Designing a minibinder against a bacterial nucleotidyltransferase domain-containing protein

This site posed the problem of gripping a surface made largely of loops, where acidic side chains lay beside prolines, a tyrosine and exposed backbone. A binder had to cover the nonpolar parts without stranding the polar groups. Nothing here was measured: every structure and outcome was computed.

Target sequence: MAHGIQPGDIRYIINTLAKFPEVEKASIFGSRALGNFKKGSDIDLALHGDKVNFTTIAHVKDLLQEDSPMPYLFDVVDYTHCQSEELKNHIDQFGQTIYTK

Starting binder, 90 residues: PLLLPRRFSLASDDDEEHRELMDGVQRLHAEFGGSVPYEELLAFYEANVVGFDAADREILAAADKNKNGRLSLKEMHRAFKRLLRRARSQ

Co-folded model of the target and the binder:
């Protein structure tokens, strides 16, 4: 509820992520995780896993955004290999885990 | 064209308005049982979306990657998302 995403859509996201064994965990972050999202904000999704790579990120985004009937735009990032300490700290502090392998 | 209960703005911040519009796209696809003629999808958007303009029409036309005058469901989903992206960038 804090992230404003319907439960059925969360299930769709989880089912999609389960197709990627390299994804160990996924979290909602950004304005939706903070509860101060603007209407129409992207869904910011962080993927965790030592084997997550650019192909993983691109494929997940394509399945959730381009190949889905959900009405959202997604921003998908690789938490594990991210070089931004600020972003990692935000996800660590405010991220809402929605999926664990 | 398929008419929805009300007209929608692509610039709306309401996810449920966007879901209603996407549901309309899905219903149009079901009516044709497959790919949808470009002109039918265009008529749908022009009837149901406030301020659907020439740039929006170009996005729709570009979604027909094989240029056969028809859009698959995947192409229609992609077109919808690109329309949303443009509206948010305005």
């Amino acid at each position: 509820m804090a992230h404003g995403i319907q439960p059925g859509d969360i299930r769709y996201i989880i089912n999609t992520l389960a197709k990627f064994p390299e994804v160990e965990k996924a979290s909602i972050f950004g304005s939706r995780a903070l509860g101060n999202f603007k209407k129409g904000s992207d869904i910011d999704l962080a993927l965790h896993g030592d084997k997550v790579n650019f192909t993983t990120i691109a494929h997940v985004k394509d399945l959730l955004q381009e190949d889905s009937p959900m009405p959202y735009l997604f921003d998908v990032v690789d938490y594990t290999h991210c070089q931004s300490e600020e972003l990692k700290n935000h996800i660590d502090q405010f991220g809402q885990t929605i999926y664990t392998k | 064209p398929l008419l929805l209960p009300r007209r929608f703005s692509l610039a709306s911040d309401d996810d449920e308005e966007h879901r209603e519009l996407m549901d309309g796209v899905q219903r149009l696809h079901a009516e044709f049982g497959g790919s949808v003629p470009y002109e039918e999808l265009l008529a749908f958007y022009e009837a149901n979306v406030v301020g659907f303009d020439a740039a929006d029409r170009e996005i729709l036309a570009a979604a027909d990657k094989n240029k056969n005058g028809r859009l698959s469901l995947k192409e229609m989903h992609r077109a919808f998302k690109r329309l949303l992206r443009r509206a948010r960038s305005q």

In the starting model, binder helix 1 lay against target P69, P71 and Y72, while helix 4 reached target Q65 to S68, L73 and D42. All edits were to the binder, and each candidate was built from the running best and compared with it.

1. M22F/Q26R changed helix 1, where M22 rested on target P69 and Q26 only grazed it. With these swapped in, the design ended up a much stronger predicted binder and became the running best. F22 spread across target P69, M70 and P71, and R26 settled against P69. An aromatic face plausibly suited these proline rings, although neither edit was tested alone.

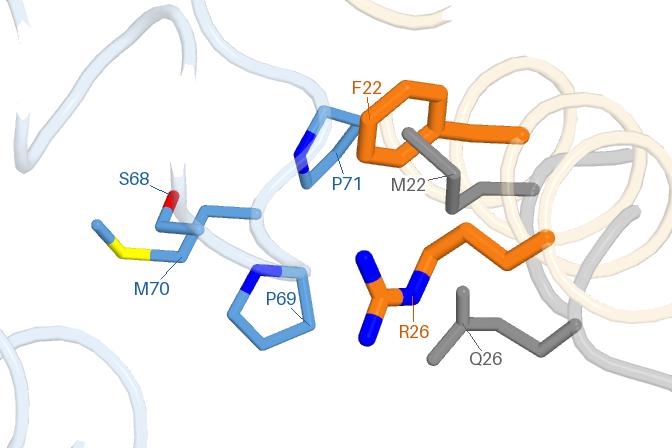
M22F/Q26R beside target P69, M70 and P71, with old side chains gray, new ones orange and target residues blue. Each close-up shows one of several predicted models, with close polar atoms joined by dashes; the discussion ignores those that don't recur across predictions.

2. D15F/R85K replaced D15 in helix 1, which paired with target R32, hydrogen-bonded to the G40 backbone and touched Y72, and R85 in helix 4, which paired with target D42 and touched L73. The edits sharply compromised predicted affinity and were dropped. F15 lay against target K39, G40 and Y72, while K85 only brushed L73. The new packing apparently did not repay the lost salt bridges.

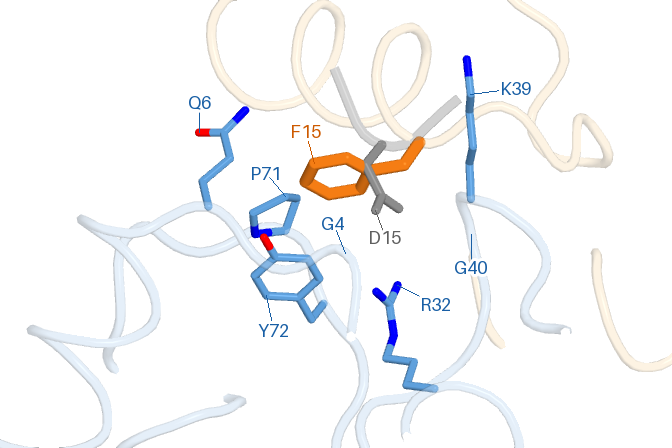
D15F near target R32, K39, G40 and Y72.

3. D15S/R19E/D23V/R78I altered D15 again, along with R19 (on target D9, P71 and Y72), D23 (grazing target P69) and R78 (on target E66). Given these edits, the binder was expected to bind far worse. It could not be placed reliably, perhaps partly because E19 would bring a negative charge to target D9.

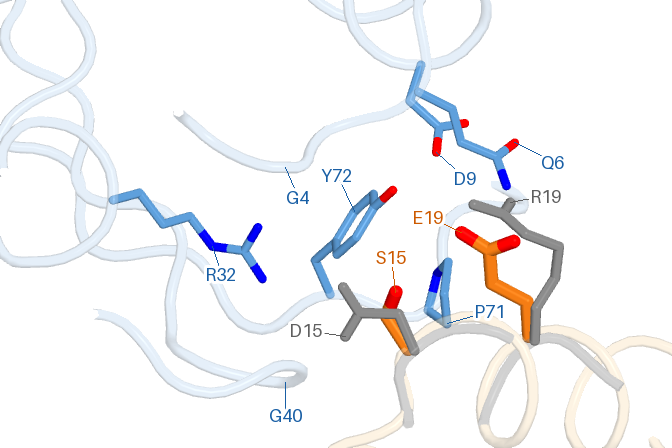
D15S/R19E overlaid on the earlier pose, near target D9, R32 and Y72.

4. H18Y/R19Y/R26L/K74H replaced R19 together with H18, which skimmed target P71, R26, which lay on target P69, and K74, which paired with target D62 and D67. These swaps left a much weaker predicted binder, with no dependable binding geometry. Removing positive charges from both helices probably suited this acidic site poorly.

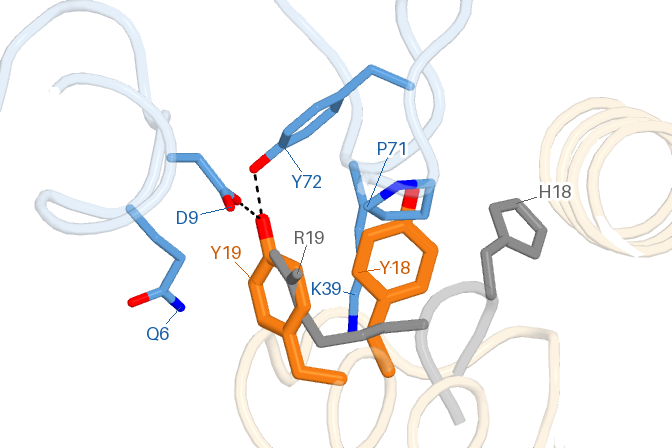
R19Y/H18Y near target D9, P71 and Y72.

5. R19T/H77K/K81T/R88Q changed R19 and much of helix 4. H77 had bonded to the backbone of target E66, K81 to that of Q65, M70 and Y72, and R88 to that of G40 while pairing with D42. Modelled affinity fell steeply, and the placement became uncertain. The threonines were probably too short to reach the old partners, though no single edit could be blamed.

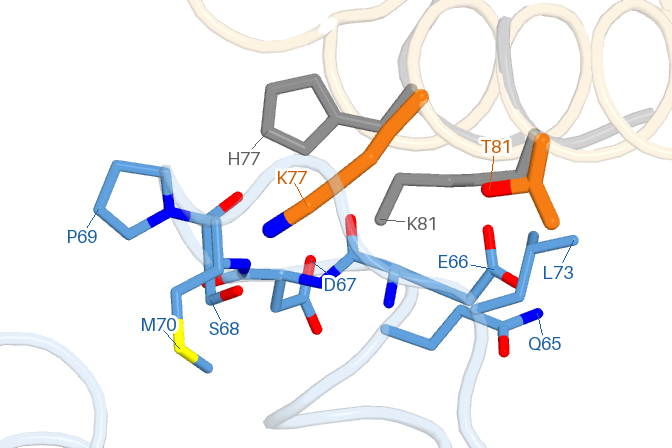
K81T/H77K overlaid on the earlier pose, near target Q65, E66 and M70.

6. A11D/D15P/R78K/K81R changed A11, a loop residue with no lasting target contact, plus D15 (at target R32), R78 (at target E66) and K81 (at the target's Q65 to L73 stretch). The binder was predicted to bind far worse, and no convincing complex emerged. Proline may have disturbed helix 1, or the broad arginine tip may have fitted poorly at 81.

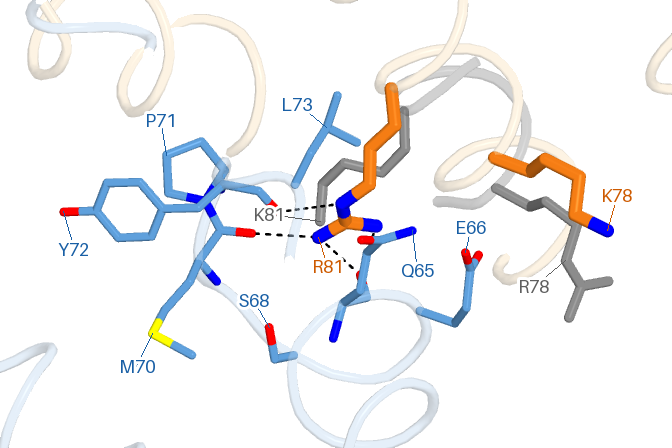
K81R/R78K near target Q65, E66 and Y72.

7. V25L/K74Q/H77A/R78K altered V25, which made no regular target contact, and the helix 4 residues facing target D62, E66 and D67. The result was a much weaker predicted binder whose position was unresolved. Glutamine could not keep the salt bridges of K74, nor alanine the side-chain bonding of H77, which may have loosened this edge.

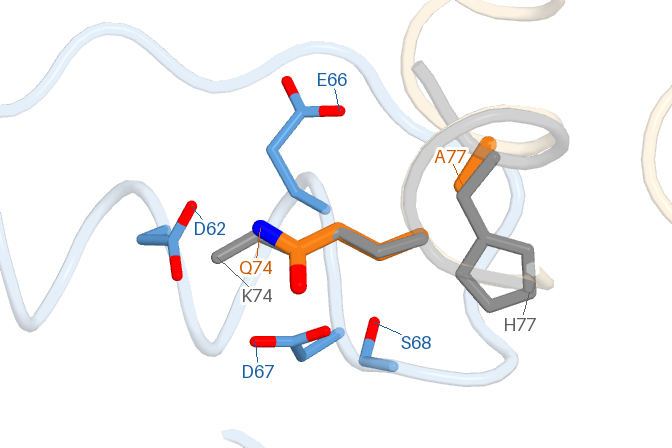
K74Q/H77A overlaid on the earlier pose, near target D62, E66 and D67.

8. S12A/D15F/H18R/R85K repeated the edits of candidate 2, at target R32 and D42, and also changed S12, a loop residue without lasting contact, and H18, which skimmed target P71. The combination greatly boosted predicted affinity and became the running best. R18 hydrogen-bonded to the backbone of target G40 and P71, and F15 covered K39, G40, P71 and Y72. Binder D13 and R19 lost their hydrogen bonds to target G40 and Y72. Only S12A/H18R separated this design from candidate 2, and A12 stayed clear of the target, so an arginine bridging the target's loops was the likeliest explanation.

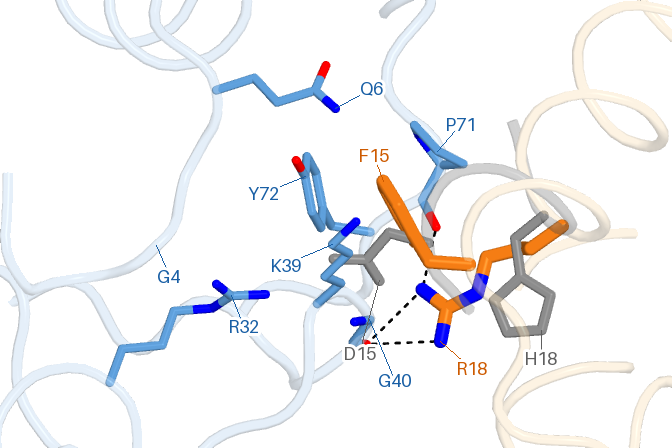
D15F/H18R near target K39, G40, P71 and Y72.

9. F15G/F22M/R26K/R78K replaced the phenylalanines flanking target P71, plus the arginines on target P69 and E66. With these edits the binder was expected to bind far worse. The model gave no trustworthy arrangement, consistent with the loss of broad aromatic cover over the loops.

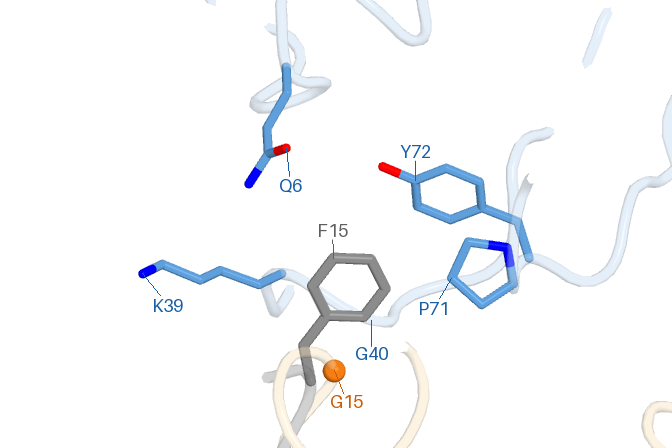
F15G overlaid on the earlier pose, near target K39, G40 and Y72.

10. R18K/R19E/K81M/L84M changed the backbone-bonding R18 and K81, the partner of target D9 (R19), and L84, which brushed target P71 and L73. The swaps produced a much weaker predicted binder that found no settled position. Charge reversal beside target D9 was again a suspect, as was the loss of arginine's branched donor group at 18.

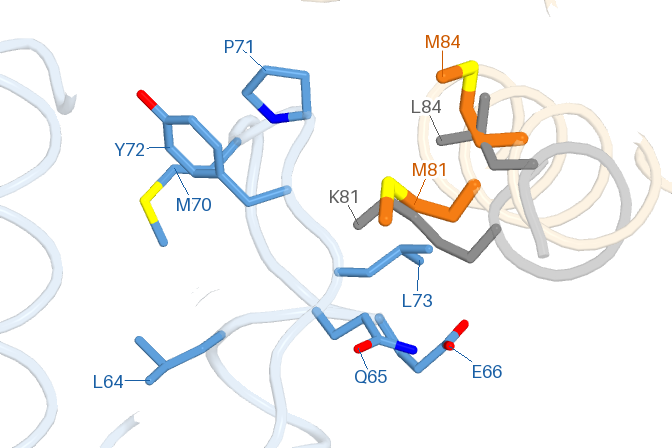
K81M/L84M near target Q65, P71 and L73.

11. D13Y/K81S changed loop residue D13, by now without lasting target contact, and K81, which both bonded to the target backbone and lay against Q65, P71, Y72 and L73. The pair severely compromised predicted affinity, and the complex could not be modelled with confidence. Serine probably left that space unfilled, although Y13 may have contributed.

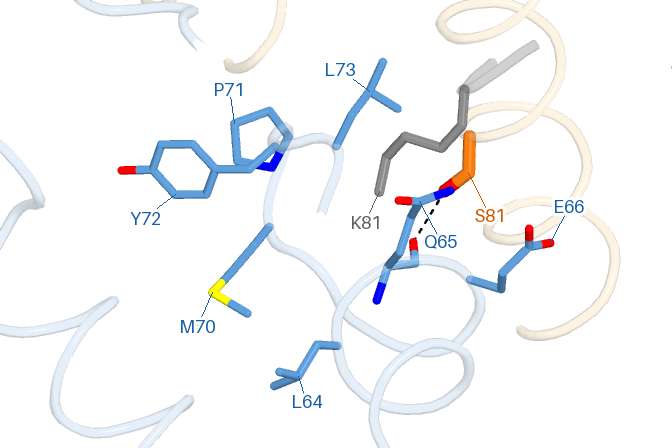
K81S near target Q65, P71, Y72 and L73.

12. F15Y/R18L/R19W/F22I reworked the helix 1 residues surrounding target P71. So edited, the binder was predicted to bind far worse and lacked a reliable placement. Extra hydrophobic bulk apparently could not replace the arginines' bonds to target D9 and the loop backbone.

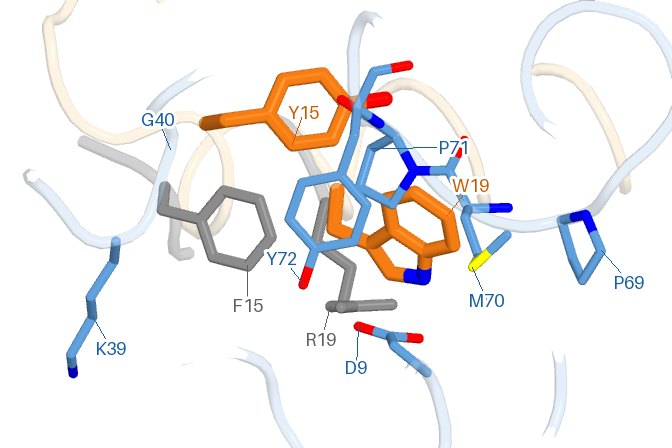
F15Y/R19W overlaid on the earlier pose, near target D9, P71 and Y72.

13. F15K/E16S/F22V/R88E replaced both contacting phenylalanines, E16, which grazed target Q6, and R88, which paired with target D42. The design ended up a much weaker predicted binder, with its orientation in doubt. V22 offered less cover for the prolines, while K15 might have been repelled by target K39, and E88 by target D42.

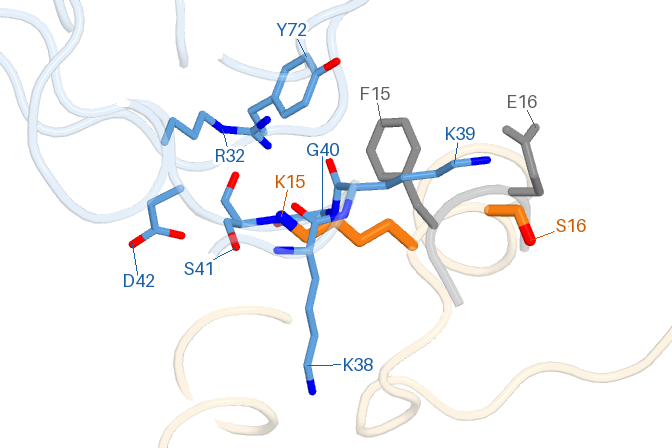
F15K/E16S overlaid on the earlier pose, near target K39, G40 and Y72.

14. R78K/K81F changed R78, on target E66, and K81, bonded to the backbone of target Q65, M70 and Y72. The edits left predicted affinity about the same, so the running best stayed in place. K78 still touched target E66. F81 lost the hydrogen bonds but kept the packing against target Q65, P71, Y72 and L73, and binder L84 closed onto L73. Filling this space well could apparently make up for the missing bonds.

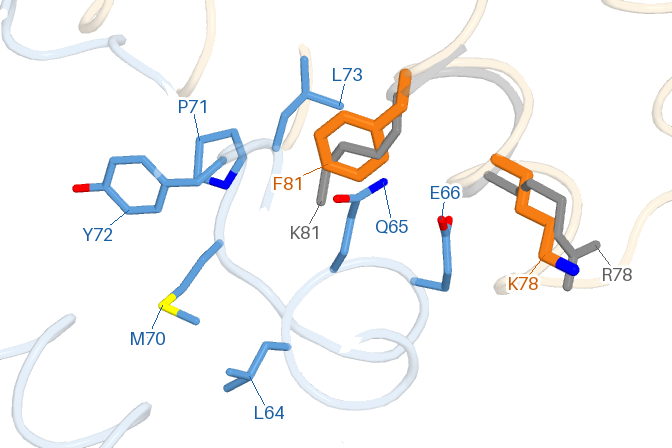
K81F/R78K near target E66, P71, Y72 and L73.

15. R18T/R19H/R78K/K81H changed the basic residues at target G40, D9, E66 and the backbone around M70. Given these, the binder was expected to bind far worse. T18 lost the backbone bonds, H19 lost the salt bridge, and K78 only grazed target E66. H81 still bonded to target Q65 but no longer reached M70 or Y72. The shorter side chains seemed unable to span the gap.

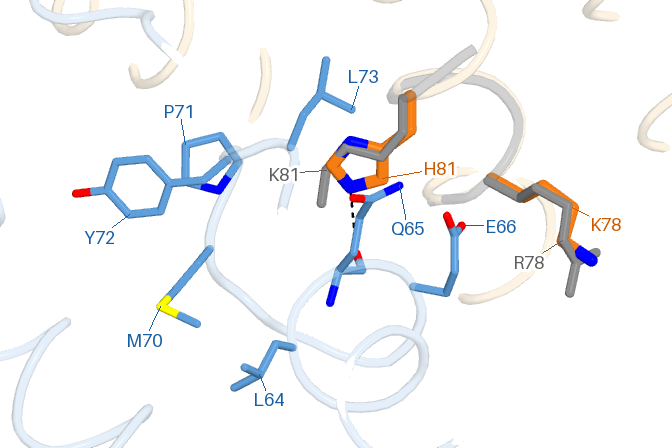
K81H/R78K near target Q65, E66, M70 and Y72.

16. R18A/F32A/K81R/K85R changed the backbone-bonding R18 and K81, binder F32, which had no regular target contact, and K85, which brushed target L73. These swaps gave a much weaker predicted binder and no credible complex. A18 could not bridge the target's loops, and removing F32 may have unsettled the binder's own fold.

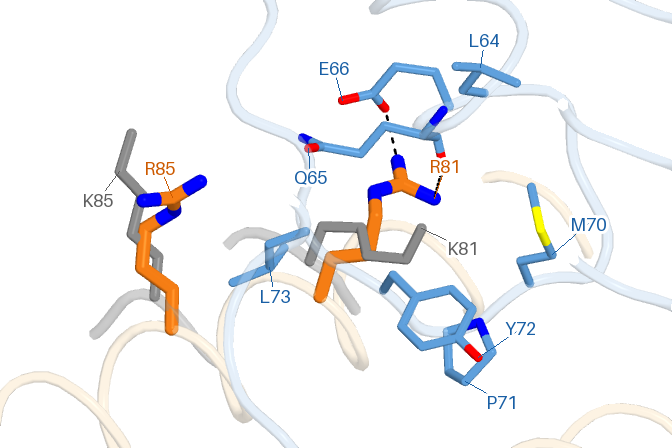
K81R/K85R near target Q65, Y72 and L73.

17. R78F/L84V changed R78, on target E66, and L84, at the edge of target P71 and L73. The edits sharply lowered predicted affinity. F78 still lay on E66 and gained a hydrogen bond involving backbone, while V84 fell out of contact. The contacts hardly explained so large a drop, though losing a positive charge beside E66 may have mattered.

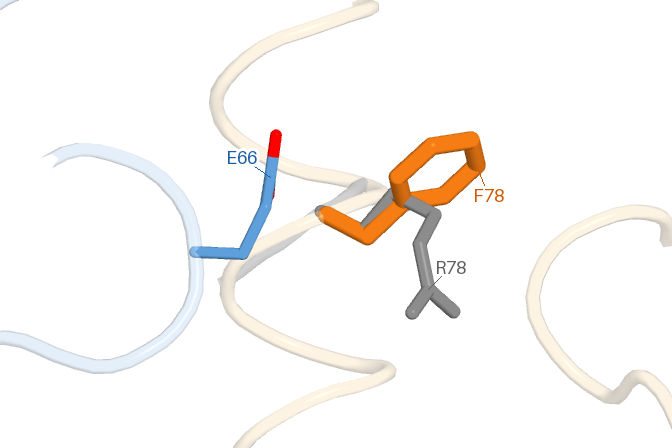
R78F beside target E66.

18. R19Q/R26M/R78W/R88L removed the arginines facing target D9, P69, E66 and D42. The binder was then predicted to bind far worse. It shifted on the target, with F15 leaving target K39, G40 and P71 for G8 and D9. Q19 only grazed target Y12 and P69, L88 moved onto P71, and M26 and W78 made no lasting contact. The arginines together had probably held the helices in register.

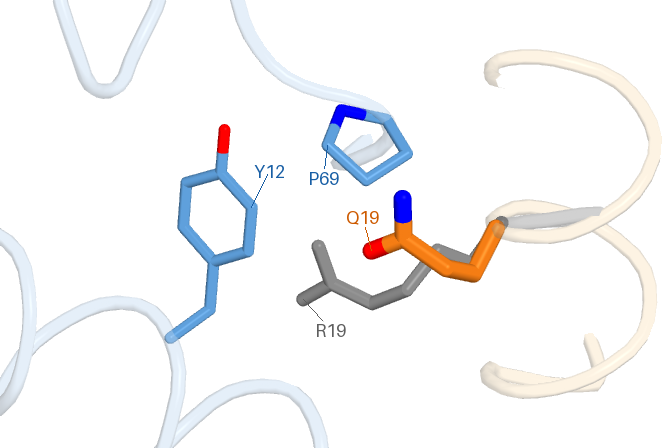
R19Q near target Y12 and P69, with the old binder overlaid on the new pose.

The best design overall was candidate 8, carrying S12A/D15F/H18R/M22F/Q26R/R85K. It had a confidently modelled interface and was predicted to bind far better than the start.

Final sequence: PLLLPRRFSLAADDFEERRELFDGVRRLHAEFGGSVPYEELLAFYEANVVGFDAADREILAAADKNKNGRLSLKEMHRAFKRLLKRARSQ

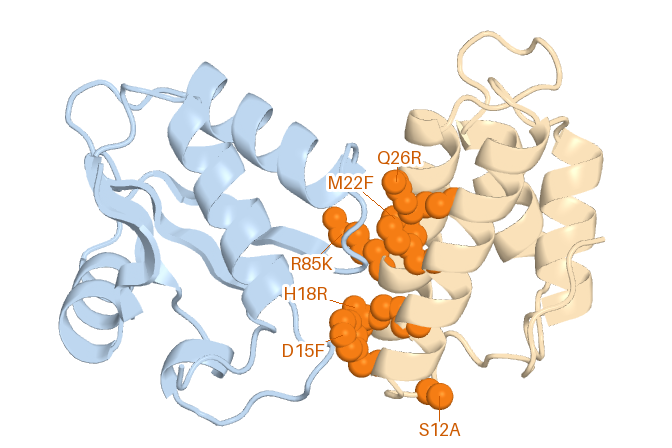
The final complex, with the target pale blue, the binder pale orange and side chains that differ from the start as orange spheres.

The predictions favored aromatic cover of the target's loops, surrounded by long, positively charged side chains. On helix 1, that meant F22 over target P69 to P71, R26 on P69, R19 paired with target D9, and R18 bonding to the backbone of target G40 and P71. F15 on target K39 and Y72 was favored only in a design that also had R18. On helix 4, the preferred arrangement had K74 at target D62, H77 and a basic residue at 78 by target E66, and R88 at target D42. Position 81 appeared to need a side chain that filled the space by target Q65, P71, Y72 and L73, either a backbone-bonding lysine or a phenylalanine.

The predictions argued against acids facing target D9 or D42, small residues at 15, 18 or 81, and wholesale removal of positive charge. Since every candidate combined edits, these preferences were firmer for groups of residues than for any single position.